Substitutions in a minibinder against a DUF4332 domain-containing protein

The target is a DUF4332 domain-containing protein from Bacteroidota.

Target sequence: MTGKTTIQEVLLFPQMKPENVQKKDSAERYTEIGVPTEWVEPLQKLGYDMVDKLKGLNPNKLHQDLCGYNKKNKLGLANPTKEMVEQWCLDPWD

Starting binder sequence: SPFILEAVKERAIEMARENPEVFYMIRNLYRYLKRNERSLSFEGARRELDRLYLEYSRKLPQYAEAYEREYRKMIPLLRRLFARMQNQ

The predicted pose of the binder on its target:
């Protein structure tokens, strides 16, 4: 039981190793707003690693980027419709 | 009534997990109910559900069967919620 994570120890020894873990929303956060599971990773790889980043995007541009990602990476997915992507860009509860 | 909004939101979240495409129809019903919170009625909610069902079945016909299944489940749910509201 060796714990060395007290705030006092951190302050006394300057941090030479910043926290580099990228934080991203879980897949459930996306599927809860109607994003199919297969599109979660593509969205995150395109830079939308938090579901809130989808709000207010231009859905035509996002649709183009997703279709391009699908083709470029040879995912073999059925492209989403523009109507589906429009729904992903809405605030779901507003 | 806040319990009607909460129940429809919970149903939408549940549908998003089972059928994300169906989420769109129920979520937009929630948005209608929230915009009309001061004048809620079963007749208004039913009319909007009908409109959404027809709209989404036309716009996304590949999911029409899923929309019909959820539409049929929502009618008795809405009827119960609005009956409960009138008894409160």
């Amino acid at each position: 039981m060796t714990g060395k994570t007290t705030i006092q120890e951190v302050l006394l020894f300057p941090q030479m190793k910043p926290e580099n873990v990228q934080k991203k929303d879980s897949a459930e956060r996306y599927t809860e707003i109607g994003v199919p599971t297969e599109w979660v990773e593509p969205l995150q790889k395109l830079g939308y690693d938090m579901v809130d980043k989808l709000k207010g995007l231009n859905p035509n541009k996002l649709h183009q980027d997703l279709c391009g990602y699908n083709k470029k990476n040879k995912l073999g997915l059925a492209n989403p419709t523009k109507e589906m992507v429009e729904q992903w860009c809405l605030d779901p509860w507003d | 009534s806040p319990f009607i909004l909460e129940a429809v939101k919970e149903r939408a979240i549940e549908m998003a997990r089972e059928n994300p495409e169906v989420f769109y129809m129920i979520r937009n019903l929630y948005r209608y109910l929230k915009r009309n919170e001061r004048s809620l009625s079963f007749e208004g909610a039913r009319r909007e559900l009908d409109r959404l069902y027809l709209e989404y079945s036309r716009k996304l016909p590949q999911y029409a069967e899923a929309y019909e299944r959820e539409y049929r489940k929502m009618i008795p749910l809405l009827r119960r919620l609005f009956a409960r509201m009138q008894n409160q």

All structures and binding effects described here are predicted by computer rather than measured in a laboratory.

What happens when the starting binder takes the substitution R31N in helix 2? The variant is predicted to bind far worse, so the starting design remains the incumbent, the best so far. R31 hydrogen-bonds to the backbone of target D91 and D94 and rests against D94, while the variant has no reliable placement on the target. Short, neutral asparagine probably suits this acidic tail less than a long, positive side chain does.

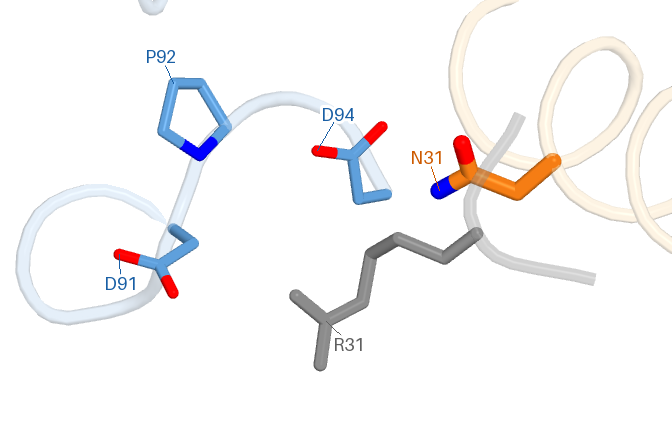
R31N beside target D91, P92 and D94, with the old side chain in gray, the new one in orange and target residues in blue. Each close-up shows one of several predicted models, with close polar atoms joined by dashes; only those that persist from model to model count as bonds in the text.

How does the binder fare with N28S in helix 2 and K59Y in helix 3? It underperforms badly in silico, and both are dropped. Binder N28 hydrogen-bonds to target Q87, and binder K59 grazes target E83. Serine may be too short or tyrosine too bulky, but no dependable complex emerges to separate these possibilities.

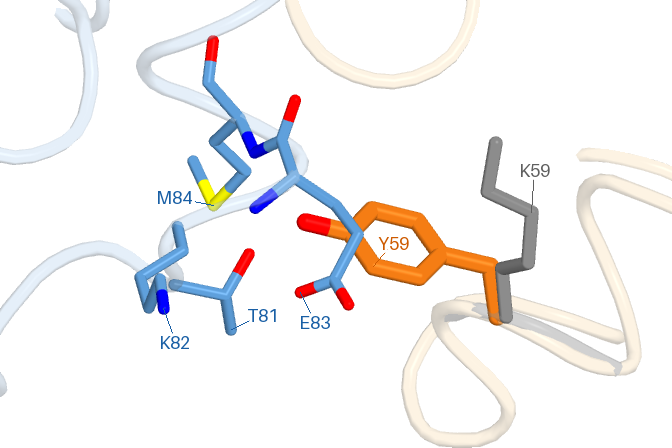
K59Y laid onto the earlier design's pose, near target T81, K82, E83 and M84.

What does I13K in helix 1 do? Predicted binding is about the same, and the incumbent stays. Lysine lies against target W93 as isoleucine does, and binder K34 gains contact with target D94. The hydrocarbon stem of lysine can plausibly stand in for isoleucine beside the tryptophan ring.

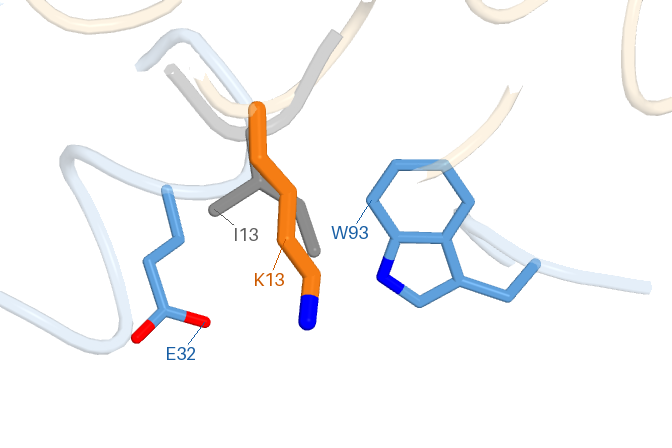
I13K with target E32 and W93.

What follows from Q62W, in a binder loop? The variant is predicted to bind much worse and is discarded. Q62 has no lasting contact with the target, yet with tryptophan there the binding arrangement becomes uncertain. The contacts do not explain this, though a large ring might disturb the loop.

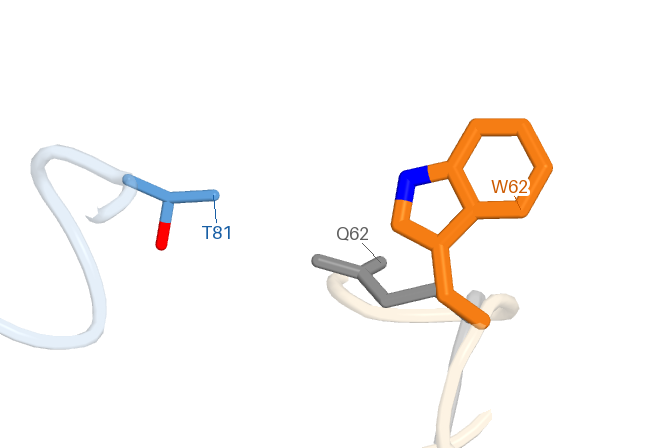
Q62W laid onto the earlier design's pose, near target T81.

How does E70Q in helix 4 compare? It outperforms the starting design in silico and becomes the incumbent. Neither side chain has a steady target contact, but binder I13, L60 and Y63 now meet target E32, E83 and M84, respectively. Removing a negative charge may help indirectly, since the target site has several acidic residues.

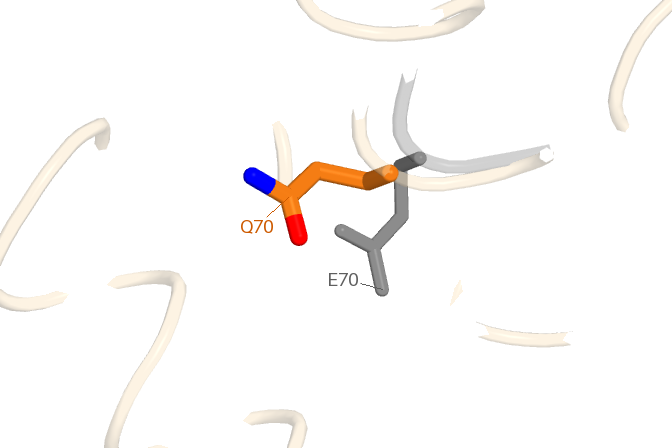
E70Q, with no target residue close enough to be drawn.

With E70Q carried forward, what does A16G in helix 1 do? This variant is predicted to bind worse and is set aside. Alanine sits against target E32, whereas glycine only brushes target T31. Binder Y56 also loses its hydrogen bond to target Q87, and binder L60 parts from target T81 and E83. In this sequence, losing the methyl group may shift how the binder sits.

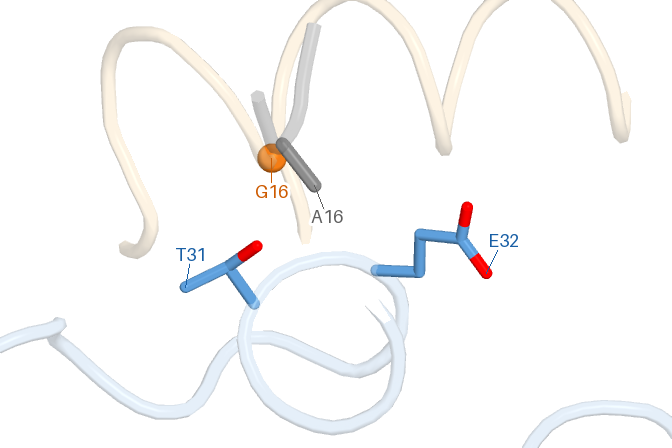
A16G with target T31 and E32.

What about A45S in helix 3 together with Q86L in helix 4? The pair roughly matches the incumbent in silico and is not kept. Neither position engages the target before or after, which fits the outcome, although binder L60 loses contact with target E83.

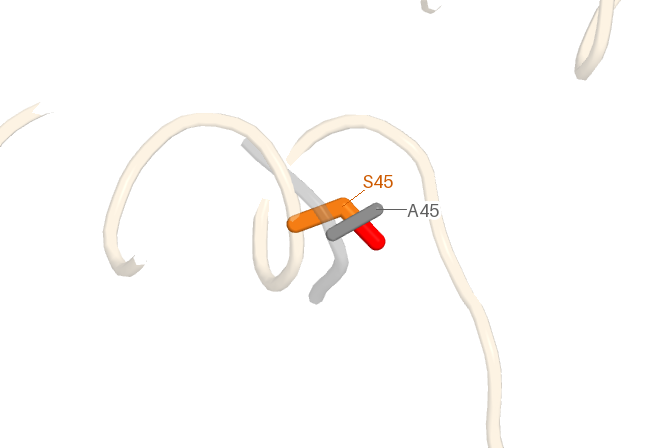
A45S, with no target residue near enough to show.

What comes of pairing A12G in helix 1 with F23Y in helix 2? Predicted binding is far worse, so the incumbent holds. Binder A12 only skims target W93, but binder F23 nestles among target E32, I33, G34, P92 and W93. The variant cannot be placed with confidence. An added hydroxyl may fit poorly in that snug site, or glycine may loosen helix 1.

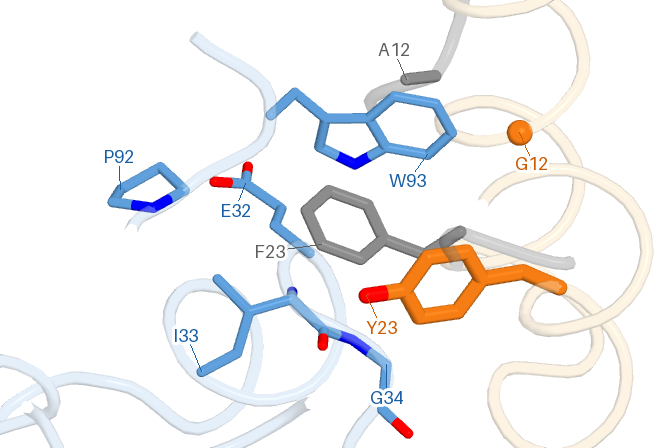
F23Y and A12G with target E32, I33, G34, P92 and W93.

How do R31V in helix 2 and the loop substitution L60I fare together? They underperform in silico, and neither is retained. Valine gives up arginine's contact and backbone hydrogen bond with target D94. Isoleucine still meets target T81 and M84 but not E83, and binder R27 loses its hydrogen bond to target Q87. Lost reach and charge at binder position 31 would agree with R31N, though L60I may contribute.

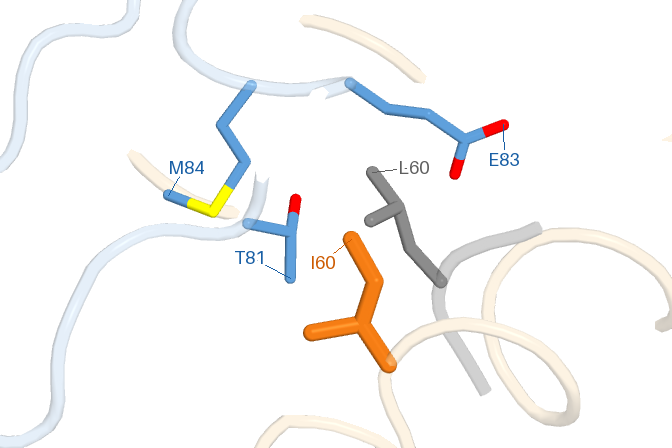
L60I with target T81, E83 and M84.

What if helix 1 takes both K9F and I13M? The variant is predicted to bind far worse and is rejected. In the incumbent, both positions touch target W93, and binder I13 also reaches target E32. No trustworthy complex is found for the variant, so the cause is unclear, but hydrophobic side chains beside a tryptophan do not guarantee a fit.

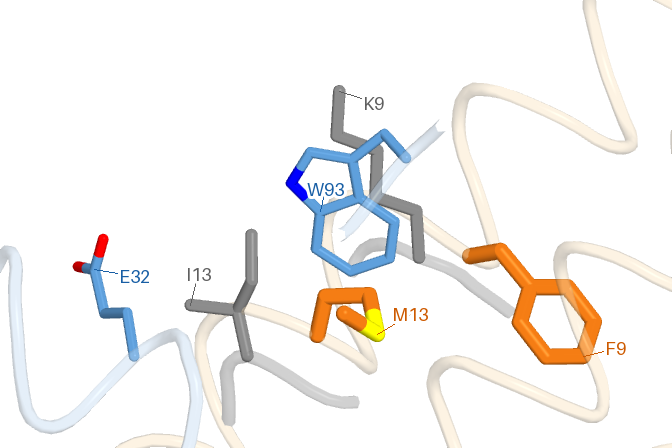
I13M and K9F laid onto the earlier design's pose, beside target E32 and W93.

What is the effect of A12I in helix 1 with the loop substitution Y63F? The pair underperforms by a wide margin in silico and is dropped. Binder A12 lightly touches target W93 and binder Y63 leans on target M84, while the variant's placement is unresolved. Branched isoleucine could crowd the tryptophan, or the tyrosine hydroxyl could matter.

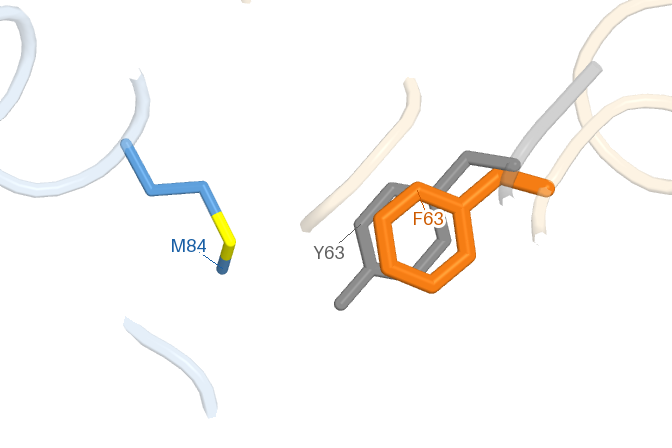
Y63F with target M84.

How does the binder respond to Y30F in helix 2 plus L60F in the loop? It is predicted to bind much worse, leaving the incumbent in place. Binder Y30 lies against target W93, and binder L60 against target T81, E83 and M84. The variant settles into no clear position, perhaps because of the missing hydroxyl or the extra bulk in the loop.

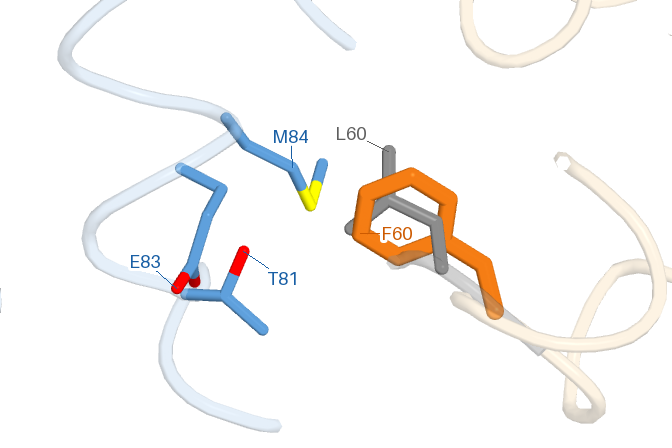
L60F with target T81, E83 and M84.

What do F23E and R27D, both in helix 2, bring? The variant falls far behind in silico and is discarded. Binder F23 fills the space between target I33 and W93, while binder R27 hydrogen-bonds to target Q87 and runs along target L90, P92 and W93. The new contacts cannot be reliably modelled. The acidic replacements probably sacrifice nonpolar contact and may be repelled by the target's own acidic groups.

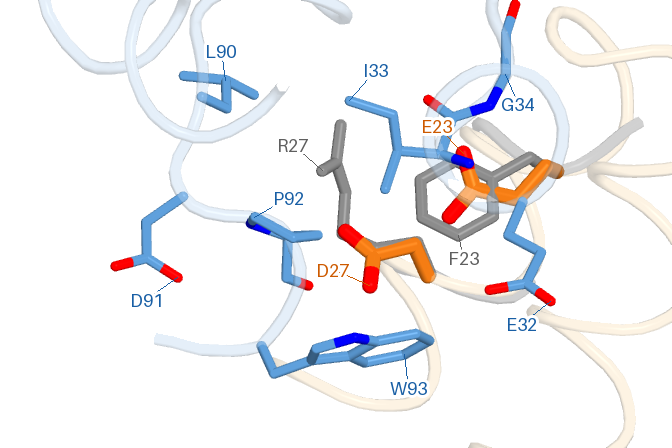
F23E and R27D laid onto the earlier design's pose, near target E32 to G34 and L90 to W93.

What happens with Y24L and N28S in helix 2? Binding is predicted to be far worse, and neither is kept. Binder Y24 hydrogen-bonds to the target's G34 backbone and W88, and also contacts target M84 and Q87. Binder N28 only grazes target Q87 in this incumbent. The variant has no convincing bound arrangement. Leucine cannot make tyrosine's hydrogen bonds, but N28S also appears in an earlier losing pair, so either could be responsible.

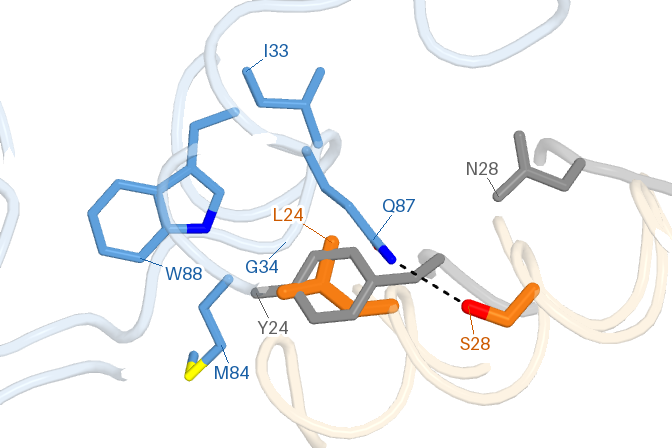
Y24L and N28S with target I33, G34, M84, Q87 and W88.

What results when I13K and A16G are made together? The combination outperforms the incumbent in silico and replaces it. Binder K13 keeps isoleucine's contacts with target E32 and W93, while binder G16 skims target T31 and E32. Binder R17 gains contact with target E28, and binder R31 gains a hydrogen bond to the target's P92 backbone. In exchange, binder Y24 no longer presses against target M84 and W88, and binder Y56 loses its bond to target Q87.

Earlier, I13K alone makes little difference in the starting design and A16G alone underperforms, so the substitutions appear to depend on each other. Perhaps glycine lets helix 1 settle differently against the acidic target helix, which pays off when lysine adds a positive charge nearby.

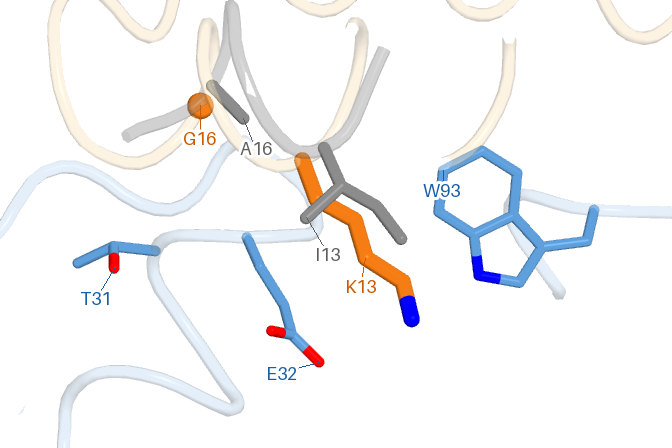
I13K and A16G with target T31, E32 and W93.

From this incumbent, what does K13Q do? The variant is predicted to bind far worse, so lysine stays. Glutamine still touches target W93 but loses target E32, and binder R31 loses its bond to the target's P92 backbone. With glycine at binder position 16, a positive charge near target E32 seems important.

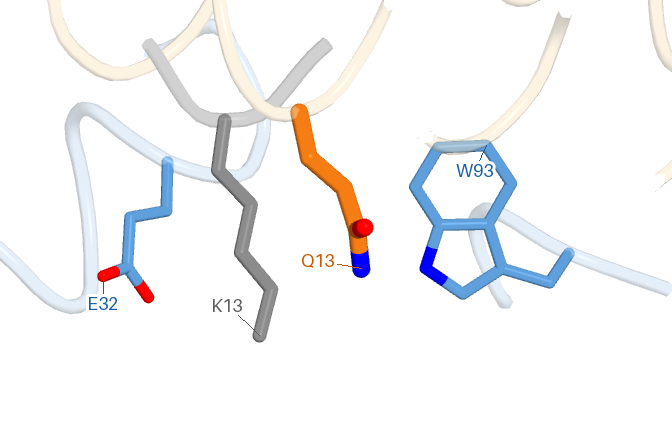
K13Q with target E32 and W93.

How does E18T in helix 1 turn out? It underperforms heavily in silico and is rejected. Neither residue holds a target contact, yet binder R17 loses its contact with target E28 and its salt bridge to target E32, and binder P20 leaves target G34. Binder R31 does gain contact with target P92. Threonine is less suited to helices and may displace its neighbors.

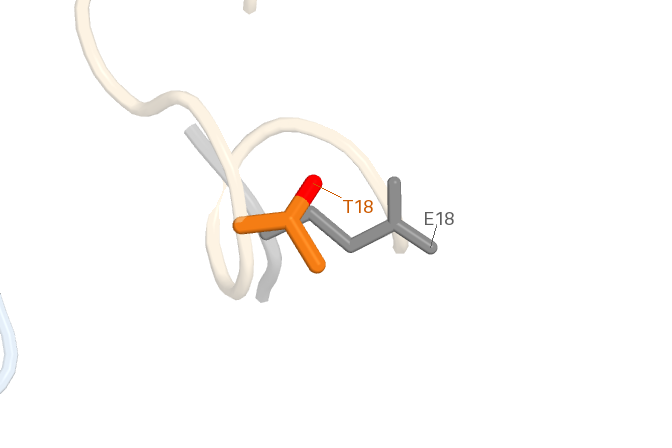
E18T, with no target residue close enough to appear.

What is the outcome of R31K in helix 2 with the loop substitution E37R? The variant is predicted to bind better and becomes the incumbent. Arginine's hydrogen bonds to the backbone of target D91, P92 and D94 give way to faint lysine contacts with P92 and D94. Binder position 37 has no steady target contact either way, and binder P20 gains one with target T31. The contacts explain little here. Keeping one positive charge while reversing a negative one may suit the acidic site, but neither substitution can be credited alone.

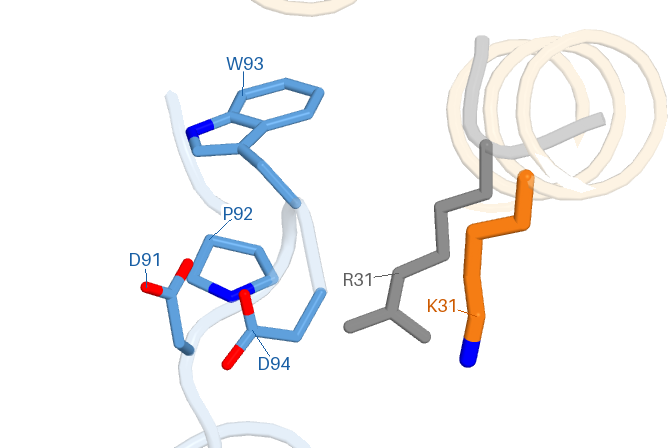
R31K with target D91, P92, W93 and D94.

The best design overall carries I13K, A16G, R31K, E37R and E70Q. It is predicted to bind far better than the start, and its interface is modelled with confidence.

Final binder sequence: SPFILEAVKERAKEMGRENPEVFYMIRNLYKYLKRNRRSLSFEGARRELDRLYLEYSRKLPQYAEAYERQYRKMIPLLRRLFARMQNQ

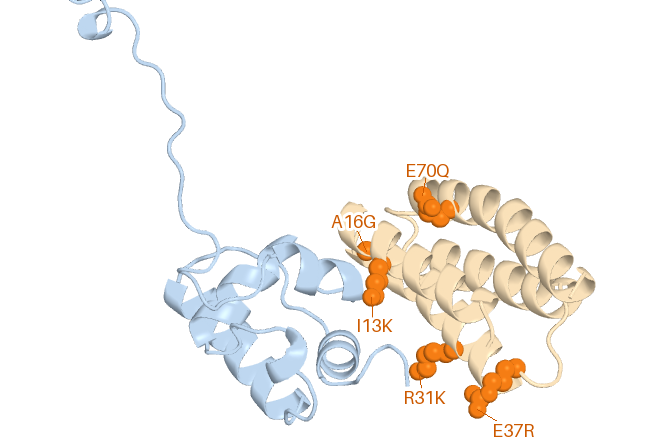
The whole final complex, with the target in pale blue, the binder in pale orange and side chains that differ from the start as orange spheres.

What, then, does this target want from a binder? The predictions favor surrounding target W93 with rings and long side chains, here binder K9, K13, F23, R27 and Y30, with a small alanine at binder position 12 and binder K34 bonding to the tryptophan's backbone. They also favor hydrogen bonds from helix 2: binder Y24 to target G34 and W88, and binder R27 to target Q87 and P92. Binder P20 adds a compact contact with target T31 and G34 to P36. Support for most of these positions comes from modelled contacts or paired substitutions, so their individual weights are uncertain.

The predictions further favor positive side chains facing the acidic patches: binder K13 and R17 near target E32, with R17 also reaching target E28, and lysine or arginine at binder position 31 near the target's tail. Glycine at binder position 16 is favored only alongside K13. They disfavor acidic residues at binder positions 23 and 27 together, short neutral ones at 31, and the tested pairs that alter the binder's interface aromatics. Even positions without a steady target contact need care, as the large predicted losses with E18T and Q62W show.